# Editing a nanobody against an AfsR/SARP family regulator

The target was a transcriptional regulator of the AfsR/SARP family from Micromonospora, possibly just one domain of the full protein. Its binding site was a largely hydrophobic helical surface bordered by loops, including the tail of the chain. The binder was a 116-residue nanobody.

Target sequence: MGTPKQQLVLVMLALHGGRVVTTDALVDELWPEQPPRSAVANVRTYAGNLRRAFERQNGPTIVRLPGGYRIDLTDE

Starting nanobody: QVQLQESGGGLVQAGGSLRLSCAASGNTFSILGVGWYRQAPGKEREFVAGIGSLVTLYADSVKGRFTISRDNAKNTVYLQMNSLKPEDTAVYYCAAIVLPGLRTYWGQGTQVTVSS

Structure prediction before any mutation:
Amino acid sequence: MGTPKQQLVLVMLALHGGRVVTTDALVDELWPEQPPRSAVANVRTYAGNLRRAFERQNGPTIVRLPGGYRIDLTDE
Amino acid sequence: QVQLQESGGGLVQAGGSLRLSCAASGNTFSILGVGWYRQAPGKEREFVAGIGSLVTLYADSVKGRFTISRDNAKNTVYLQMNSLKPEDTAVYYCAAIVLPGLRTYWGQGTQVTVSS
Repeated sequence: MGTPKQQLVLVMLALHGGRVVTTDALVDELWPEQPPRSAVANVRTYAGNLRRAFERQNGPTIVRLPGGYRIDLTDE
Repeated sequence: QVQLQESGGGLVQAGGSLRLSCAASGNTFSILGVGWYRQAPGKEREFVAGIGSLVTLYADSVKGRFTISRDNAKNTVYLQMNSLKPEDTAVYYCAAIVLPGLRTYWGQGTQVTVSS
């Protein structure tokens, strides 16, 4: 499911399913010490790639919101 | 399909420790990650800690006190809870996120009660 950083985004969103994960929280986890100048844009790209991959598989929805992202998961 | 069984809850005094276990069975090779969540009476369920192949995550309220780990041979995820406080009192649930569709499977919950 993509690069290691993209997989980390997926795990964070999935573990907080139904709740918003802020862009700042994603950036902090992906780059704990020194995020690149492009960190926010990179997170948007990772989330976009995941959203498109799930759309192709009829998977869960990733919603972009002001300040963060949410994934809506199906319970058991 | 995945089934989860929590264990290890109980009554403990403030400052004490407990270790919770989340044993998974069924199609465990498809698990992307496992999370621990807790719900106190009258409150919403909140994230506590989570583990995936490349990452561990903690809620700010438990960092430094709780440690999540995994024993792949036993298909079991552990939550070591140290320096427990009365505000940690809750029912603790584990949940597994399964590929491909990211379907979520929940355990039944285990009560943790921390007395002062």

Residues are numbered sequentially along each chain, with no antibody numbering scheme. The structures and binding effects here are a prediction model's best guesses, and none was measured.

In the starting model, the nanobody's CDR1, CDR2 and framework lay along the target stretch from Pro4 to His16, with further contacts at Arg19 and Glu29. CDR3 reached a hydrophobic patch around target Phe54 and ran alongside the tail. Each candidate was made from the incumbent, the best design so far, and compared with it.

## L102T

Binder Leu102, in CDR3, rested against target Leu10, Phe54, Pro60 and Leu73. One would expect the L102T variant to bind far more weakly than the starting design, which remained the incumbent.

The model found no convincing placement for this candidate, so there were no new contacts to inspect. Threonine is shorter and more polar than leucine, and probably could not fill such an oily patch.

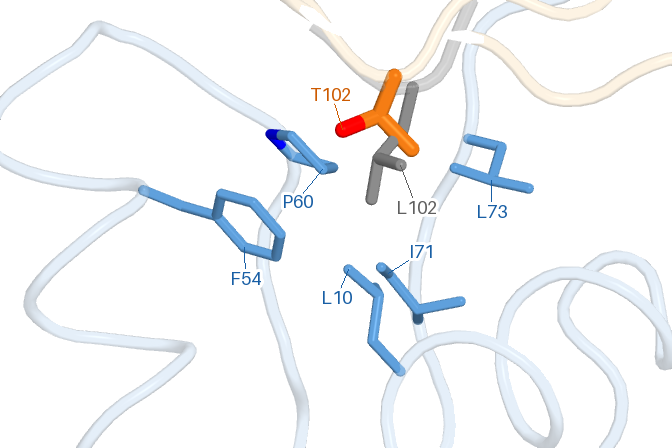
L102T beside target Leu10, Phe54, Pro60, Ile71 and Leu73, with the old side chain gray, the new one orange and target residues blue. Only one of the repeated predictions is pictured each time, with dashes for its possible hydrogen bonds; the discussion ignores those that don't recur across predictions.

## G52S

Binder Gly52, in CDR2, made no consistent contact with the target. Once G52S was introduced, the nanobody became a much tighter binder in the prediction, and this candidate took over as incumbent.

Ser52 packed against target Val11, which binder Val55 stopped touching. Elsewhere, binder Phe47 picked up target Leu15, Leu54 reached Gln7, and Ile97 reached Leu73. A small side chain may have filled a gap over Val11 while steadying a loop that glycine had left flexible.

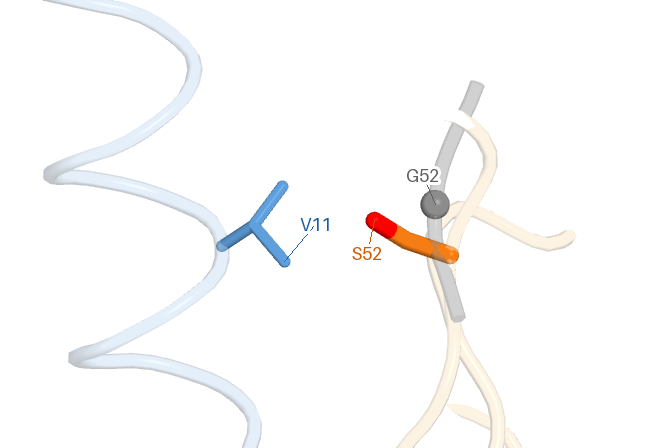
G52S beside target Val11.

## S52I

The next edit put isoleucine in place of binder Ser52, which lay against target Val11. The S52I variant was predicted to bind far worse, and serine stayed.

No reliable pose emerged. Isoleucine would normally be a good neighbor for valine, so the likely trouble was space, with a bulky side chain branching right next to the backbone.

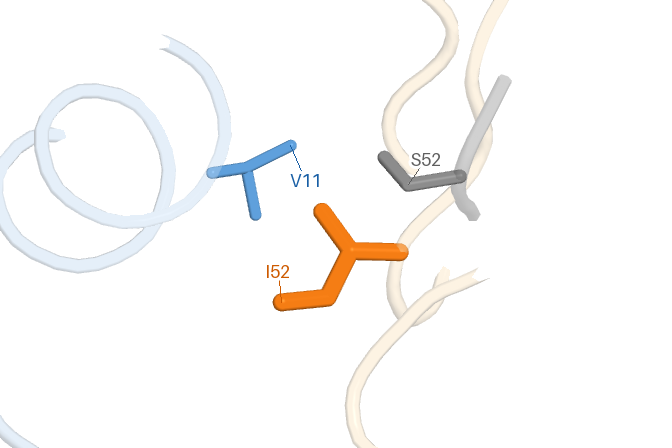
S52I beside target Val11.

## L32Q

Binder Leu32, in CDR1, covered target Leu10 and Val11. The computed outcome of L32Q was a strongly destabilized complex, and the edit was dropped.

Gln32 held no lasting contact with the target. Binder Ser52 also lost target Val11, Ile97 lost Leu73, and Thr104 lost its backbone hydrogen bond to Thr74. A polar amide is a poor cover for aliphatic side chains, and the wider losses suggested that Leu32 helped seat the other loops.

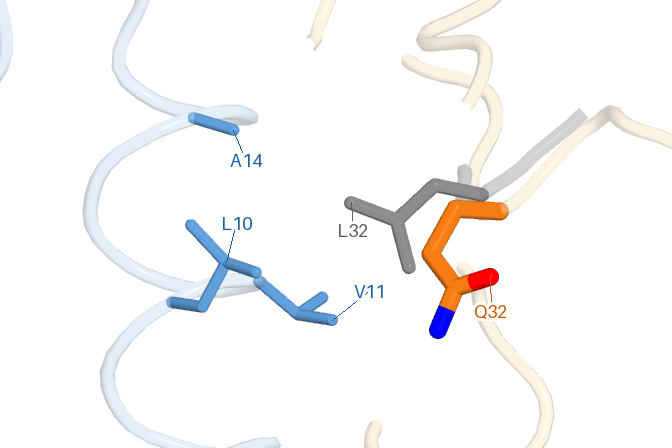
L32Q beside target Leu10, Val11 and Ala14.

## G33D

Binder Gly33, also in CDR1, only grazed target Leu15. One would expect G33D to weaken binding greatly relative to the incumbent, so glycine was retained.

Asp33 did pack against Leu15, but that put a carboxylate on a hydrophobic surface. The cost of stripping water from an unpaired charge probably outweighed the added contact, although crowding or the loss of glycine's backbone freedom could also have contributed.

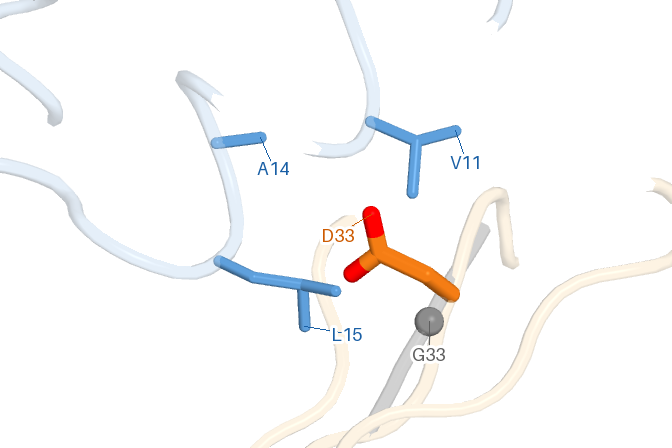
G33D beside target Val11, Ala14 and Leu15.

## S52Y

This candidate replaced binder Ser52, the neighbor of target Val11, with tyrosine. With S52Y in place, the nanobody became a far weaker binder in the model, and the incumbent stood.

Tyr52 hydrogen-bonded to target Gln7 and packed against Gln7, Leu8 and Val11. Meanwhile, binder Leu54 lost Gln7 and Leu8, and Ile97 lost Leu73. The ring appeared to make its contacts by displacing its neighbors, which, like the isoleucine result, pointed to limited room.

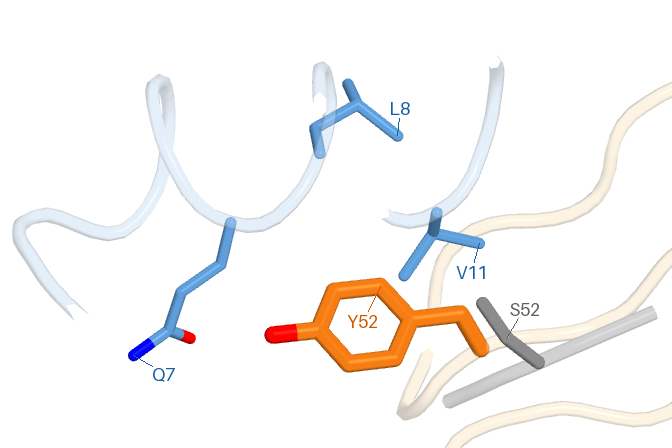
S52Y beside target Gln7, Leu8 and Val11.

## L57M

Binder Leu57, in CDR2, lay against target Met12, Leu15 and Glu29. The L57M variant was predicted to bind worse and was set aside.

Met57 kept Met12 and Leu15 but traded Glu29 for His16, while binder Trp106 lost touch with target Asp75. Methionine's more flexible chain may have cost more to hold in place, though the contacts alone gave no clear explanation.

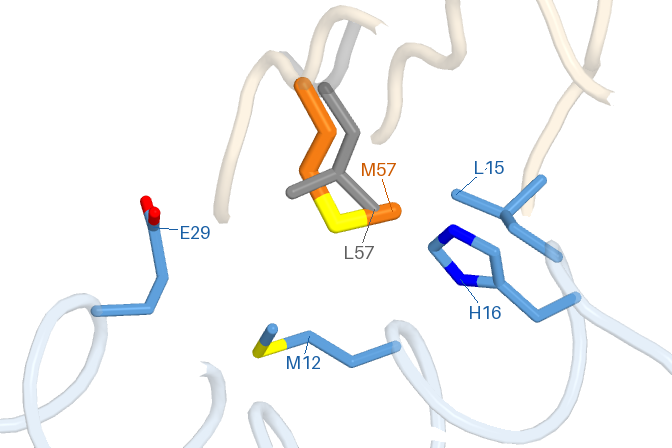
L57M beside target Met12, Leu15, His16 and Glu29.

## V55A

Binder Val55, in CDR2, packed against target Leu8. In the prediction, V55A stabilized the complex, and it joined G52S in the incumbent.

Ala55 only brushed target Leu8 and Glu29. Binder Phe47 lost target Leu15, Ile97 lost Leu73, and Trp106 lost Asp75, so the contacts did not explain the gain. One possibility was that valine, branched at its beta carbon, had strained this turn of the loop.

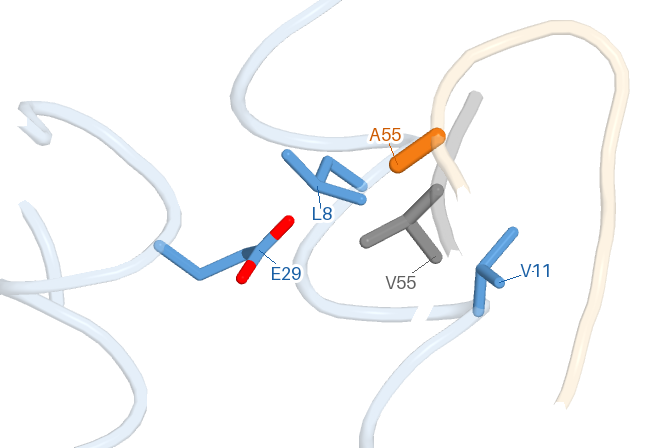
V55A beside target Leu8, Val11 and Glu29.

## L54N

Next door in CDR2, binder Leu54 rested on target Gln7 and Leu8. One would expect the L54N variant to bind more weakly than the incumbent, and it was not carried forward.

Asn54 made only glancing contact with target Pro4 and Gln7, although binder Phe47 regained target Leu15. The polar side chain presumably gave up useful nonpolar packing without finding a hydrogen bond in exchange.

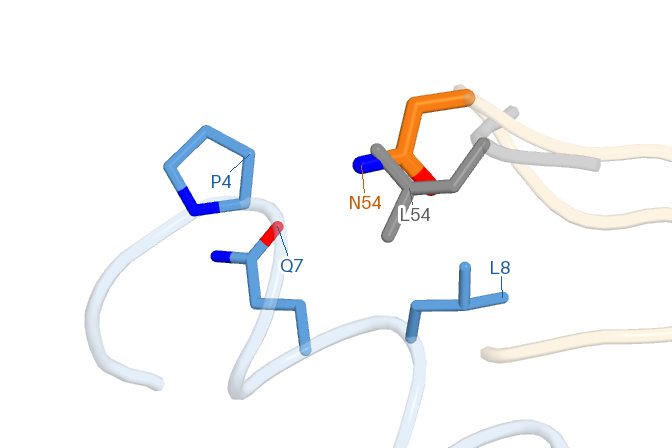
L54N beside target Pro4, Gln7 and Leu8.

## L57Y

In this incumbent, binder Leu57 touched target Met12 and Glu29. Once L57Y was introduced, the nanobody became a weaker predicted binder, so leucine stayed.

Tyr57 spread over target Val11, Met12, Leu15 and Glu29, and binder Phe47 gained Leu15. The broader footprint did not account for the loss. The tyrosine hydroxyl, which showed no hydrogen bond to the target, may have been poorly accommodated.

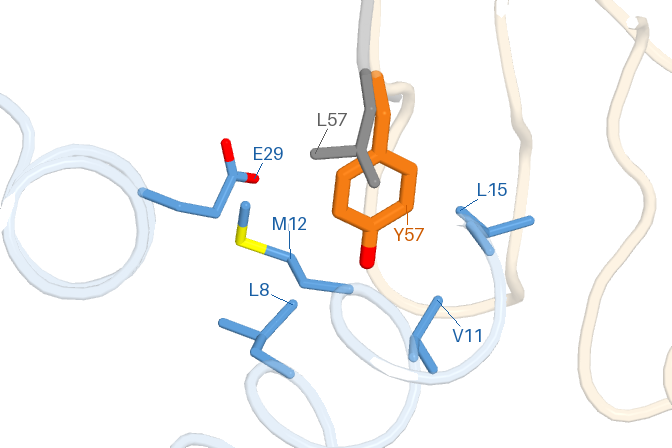
L57Y beside target Leu8, Val11, Met12, Leu15 and Glu29.

## S52Y, with Ala55

Tyrosine was tried again at binder Ser52, which still packed on target Val11 but now had alanine nearby at position 55. The S52Y variant was computed to bind far worse and was discarded.

This time the model could not settle on a pose. Trimming position 55 had apparently not made room for a ring at 52.

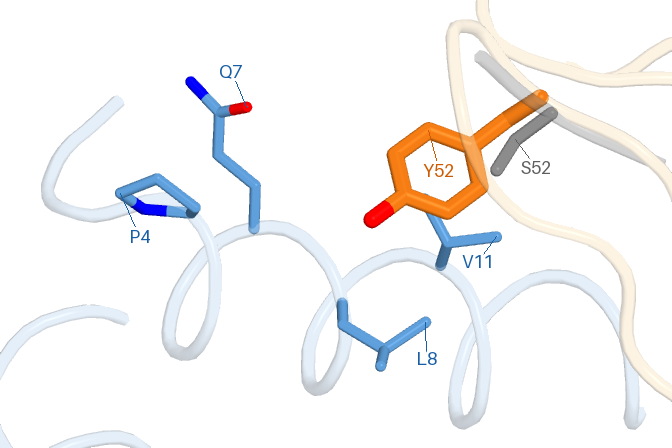
S52Y beside target Pro4, Gln7, Leu8 and Val11.

## A55R

Binder Ala55 sat at the margin of target Leu8 and Glu29. The modelled outcome of A55R was a complex of about the same stability, and alanine was kept.

Arg55 packed on Leu8, formed a salt bridge with Glu29 and hydrogen-bonded to that residue's backbone. The costs of desolvating and ordering a long, charged side chain may have cancelled those gains. Since arginine was tolerated, valine's drawback here was more plausibly its shape than its size.

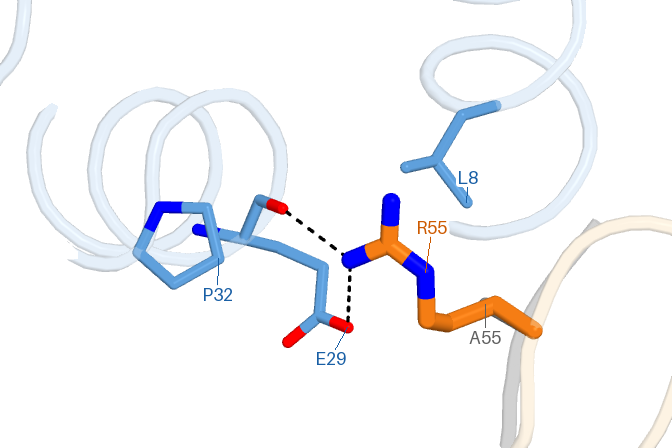
A55R beside target Leu8, Glu29 and Pro32.

## L57I

This edit swapped binder Leu57, lying on target Met12 and Glu29, for its isomer. One would expect the L57I variant to bind about as tightly as the incumbent, which kept its place.

Ile57 retained Met12 and let go of Glu29, while binder Tyr37 and Phe47 gained packing on target Leu15. Similar hydrophobic bulk seemed to be enough. Losing Glu29 was therefore unlikely to be the whole reason for methionine's poorer showing.

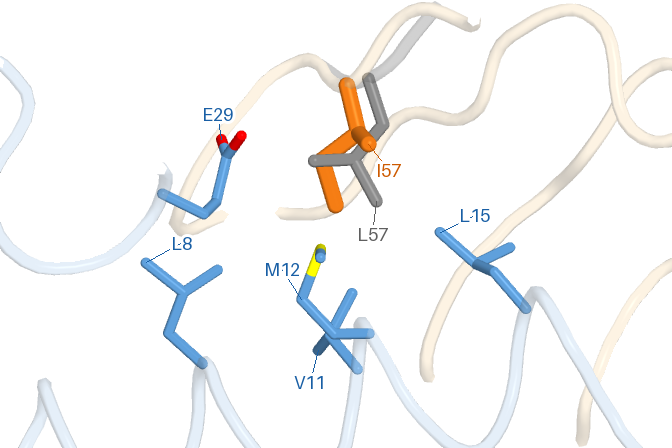
L57I beside target Leu8, Val11, Met12, Leu15 and Glu29.

## T104R

Binder Thr104, in CDR3, held the target's tail through backbone-to-backbone hydrogen bonds with Thr74 and Glu76. With T104R introduced, the nanobody became a far tighter binder in the prediction, and the edit entered the incumbent.

Arg104 preserved those bonds and added a salt bridge to target Asp75, a hydrogen bond to the backbone of Gly17, and packing on Leu73 and Asp75. Binder Trp106 regained target Asp75 and Phe47 regained Leu15, though Leu102 lost Leu10.

Arginine suited the spot, with an aliphatic stem for Leu73 and a charged tip for the acidic tail. Unlike Arg55, it extended from a backbone already fastened to the target, which may explain why its contacts paid off.

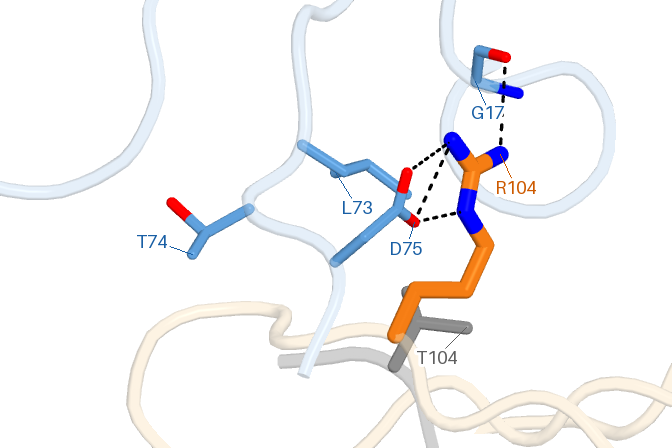
T104R beside target Gly17, Leu73, Thr74 and Asp75.

## L57F

Binder Leu57, still against target Met12 and Glu29, was next changed to phenylalanine. The L57F variant was predicted to bind about as well, and it was not adopted.

Phe57 covered target Leu8, Val11, Met12, Leu15 and Glu29, while binder Phe47 lost Leu15, so the gain may have been partly a trade. That a ring could fit supported the suspicion about tyrosine's hydroxyl, although the two were tested in different incumbents.

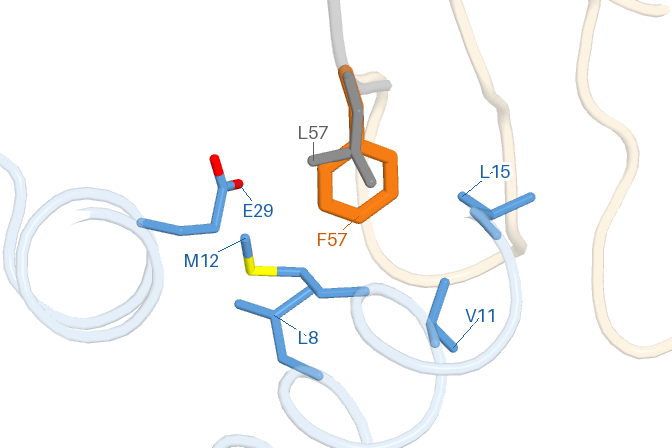
L57F beside target Leu8, Val11, Met12, Leu15 and Glu29.

## I97M

Binder Ile97, in CDR3, packed against target Ala14. By the model's estimate, I97M left the stability of the complex essentially unchanged, and isoleucine remained.

Met97 reached target Leu15 and Leu73 as well as Ala14. Binder Leu57 also gained target Leu15, Leu102 gained Ala14, and Arg103 gained Thr74. Why this brought no benefit was unclear, though methionine's flexibility may have offset the extra packing.

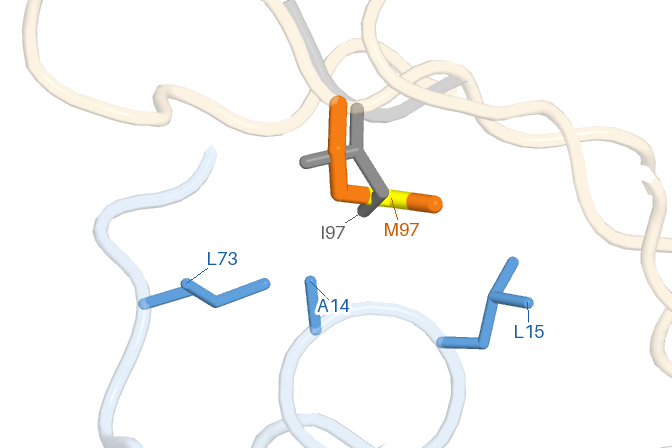
I97M beside target Ala14, Leu15 and Leu73.

## I51V

Binder Ile51, in CDR2, had only fleeting contact with target Leu15. One would expect I51V to bind much as the incumbent did, and the edit was not kept.

Val51 was equally remote from Leu15. Removing a methylene from a residue so peripheral to the interface presumably changed little.

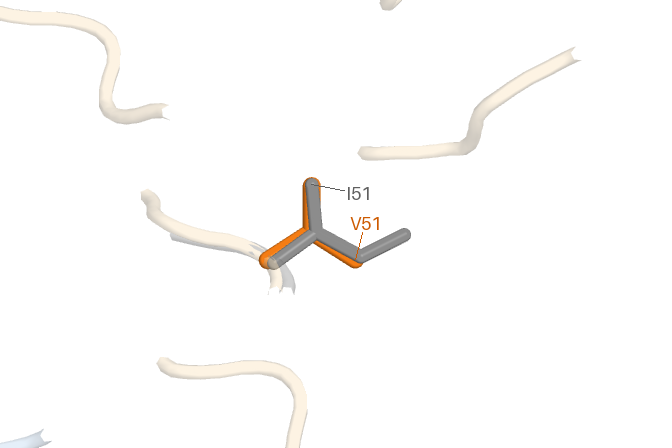
I51V, with no target residue close enough to be drawn.

## The final design

The best design was G52S+V55A+T104R. It was predicted to bind far better than the starting nanobody, and its interface was modelled with confidence.

Final sequence: QVQLQESGGGLVQAGGSLRLSCAASGNTFSILGVGWYRQAPGKEREFVAGISSLATLYADSVKGRFTISRDNAKNTVYLQMNSLKPEDTAVYYCAAIVLPGLRRYWGQGTQVTVSS

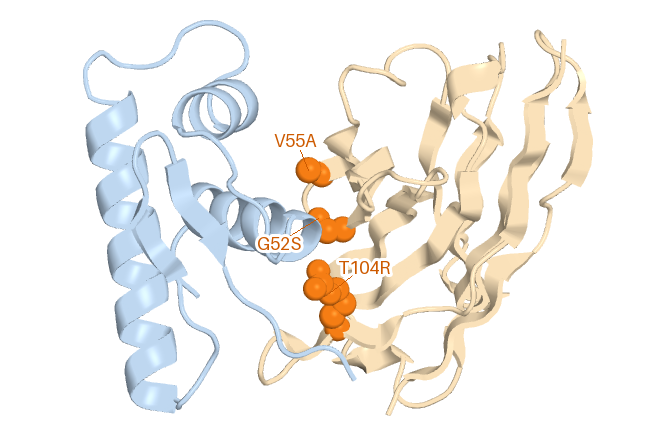
The whole final complex, with the target pale blue, the binder pale orange and the side chains that differ from the start as orange spheres.

## What this target wants

The predictions favored hydrophobic cover for the target's nonpolar surfaces. Binder Leu32 lay on target Leu10 and Val11, Leu102 on Phe54, Pro60 and Leu73, and Leu54 on Gln7, and a polar replacement at each weakened predicted binding. Position 57, over target Met12, accepted leucine, isoleucine or phenylalanine but fared worse with methionine or tyrosine. Position 97, over target Ala14, took isoleucine or methionine.

Close to the helix, the models favored small side chains: serine at binder position 52, and glycine over aspartate at 33. Position 55 did better with alanine than valine, and arginine added nothing further.

At the acidic tail, the predictions favored arginine at binder position 104, pairing with target Asp75 while its backbone bonded to Thr74 and Glu76. In the final model, binder Arg103 and Tyr105 also engaged target Glu76, and Trp106 engaged Asp75. Framework Tyr37 and Phe47 covered target Leu15, and Glu44 and Arg45 held target Arg19, though none of these supporting positions was varied.

The predictions argued against bulk at binder position 52, polar or charged groups on the hydrophobic surfaces, and choosing a side chain merely because it touches more of the target.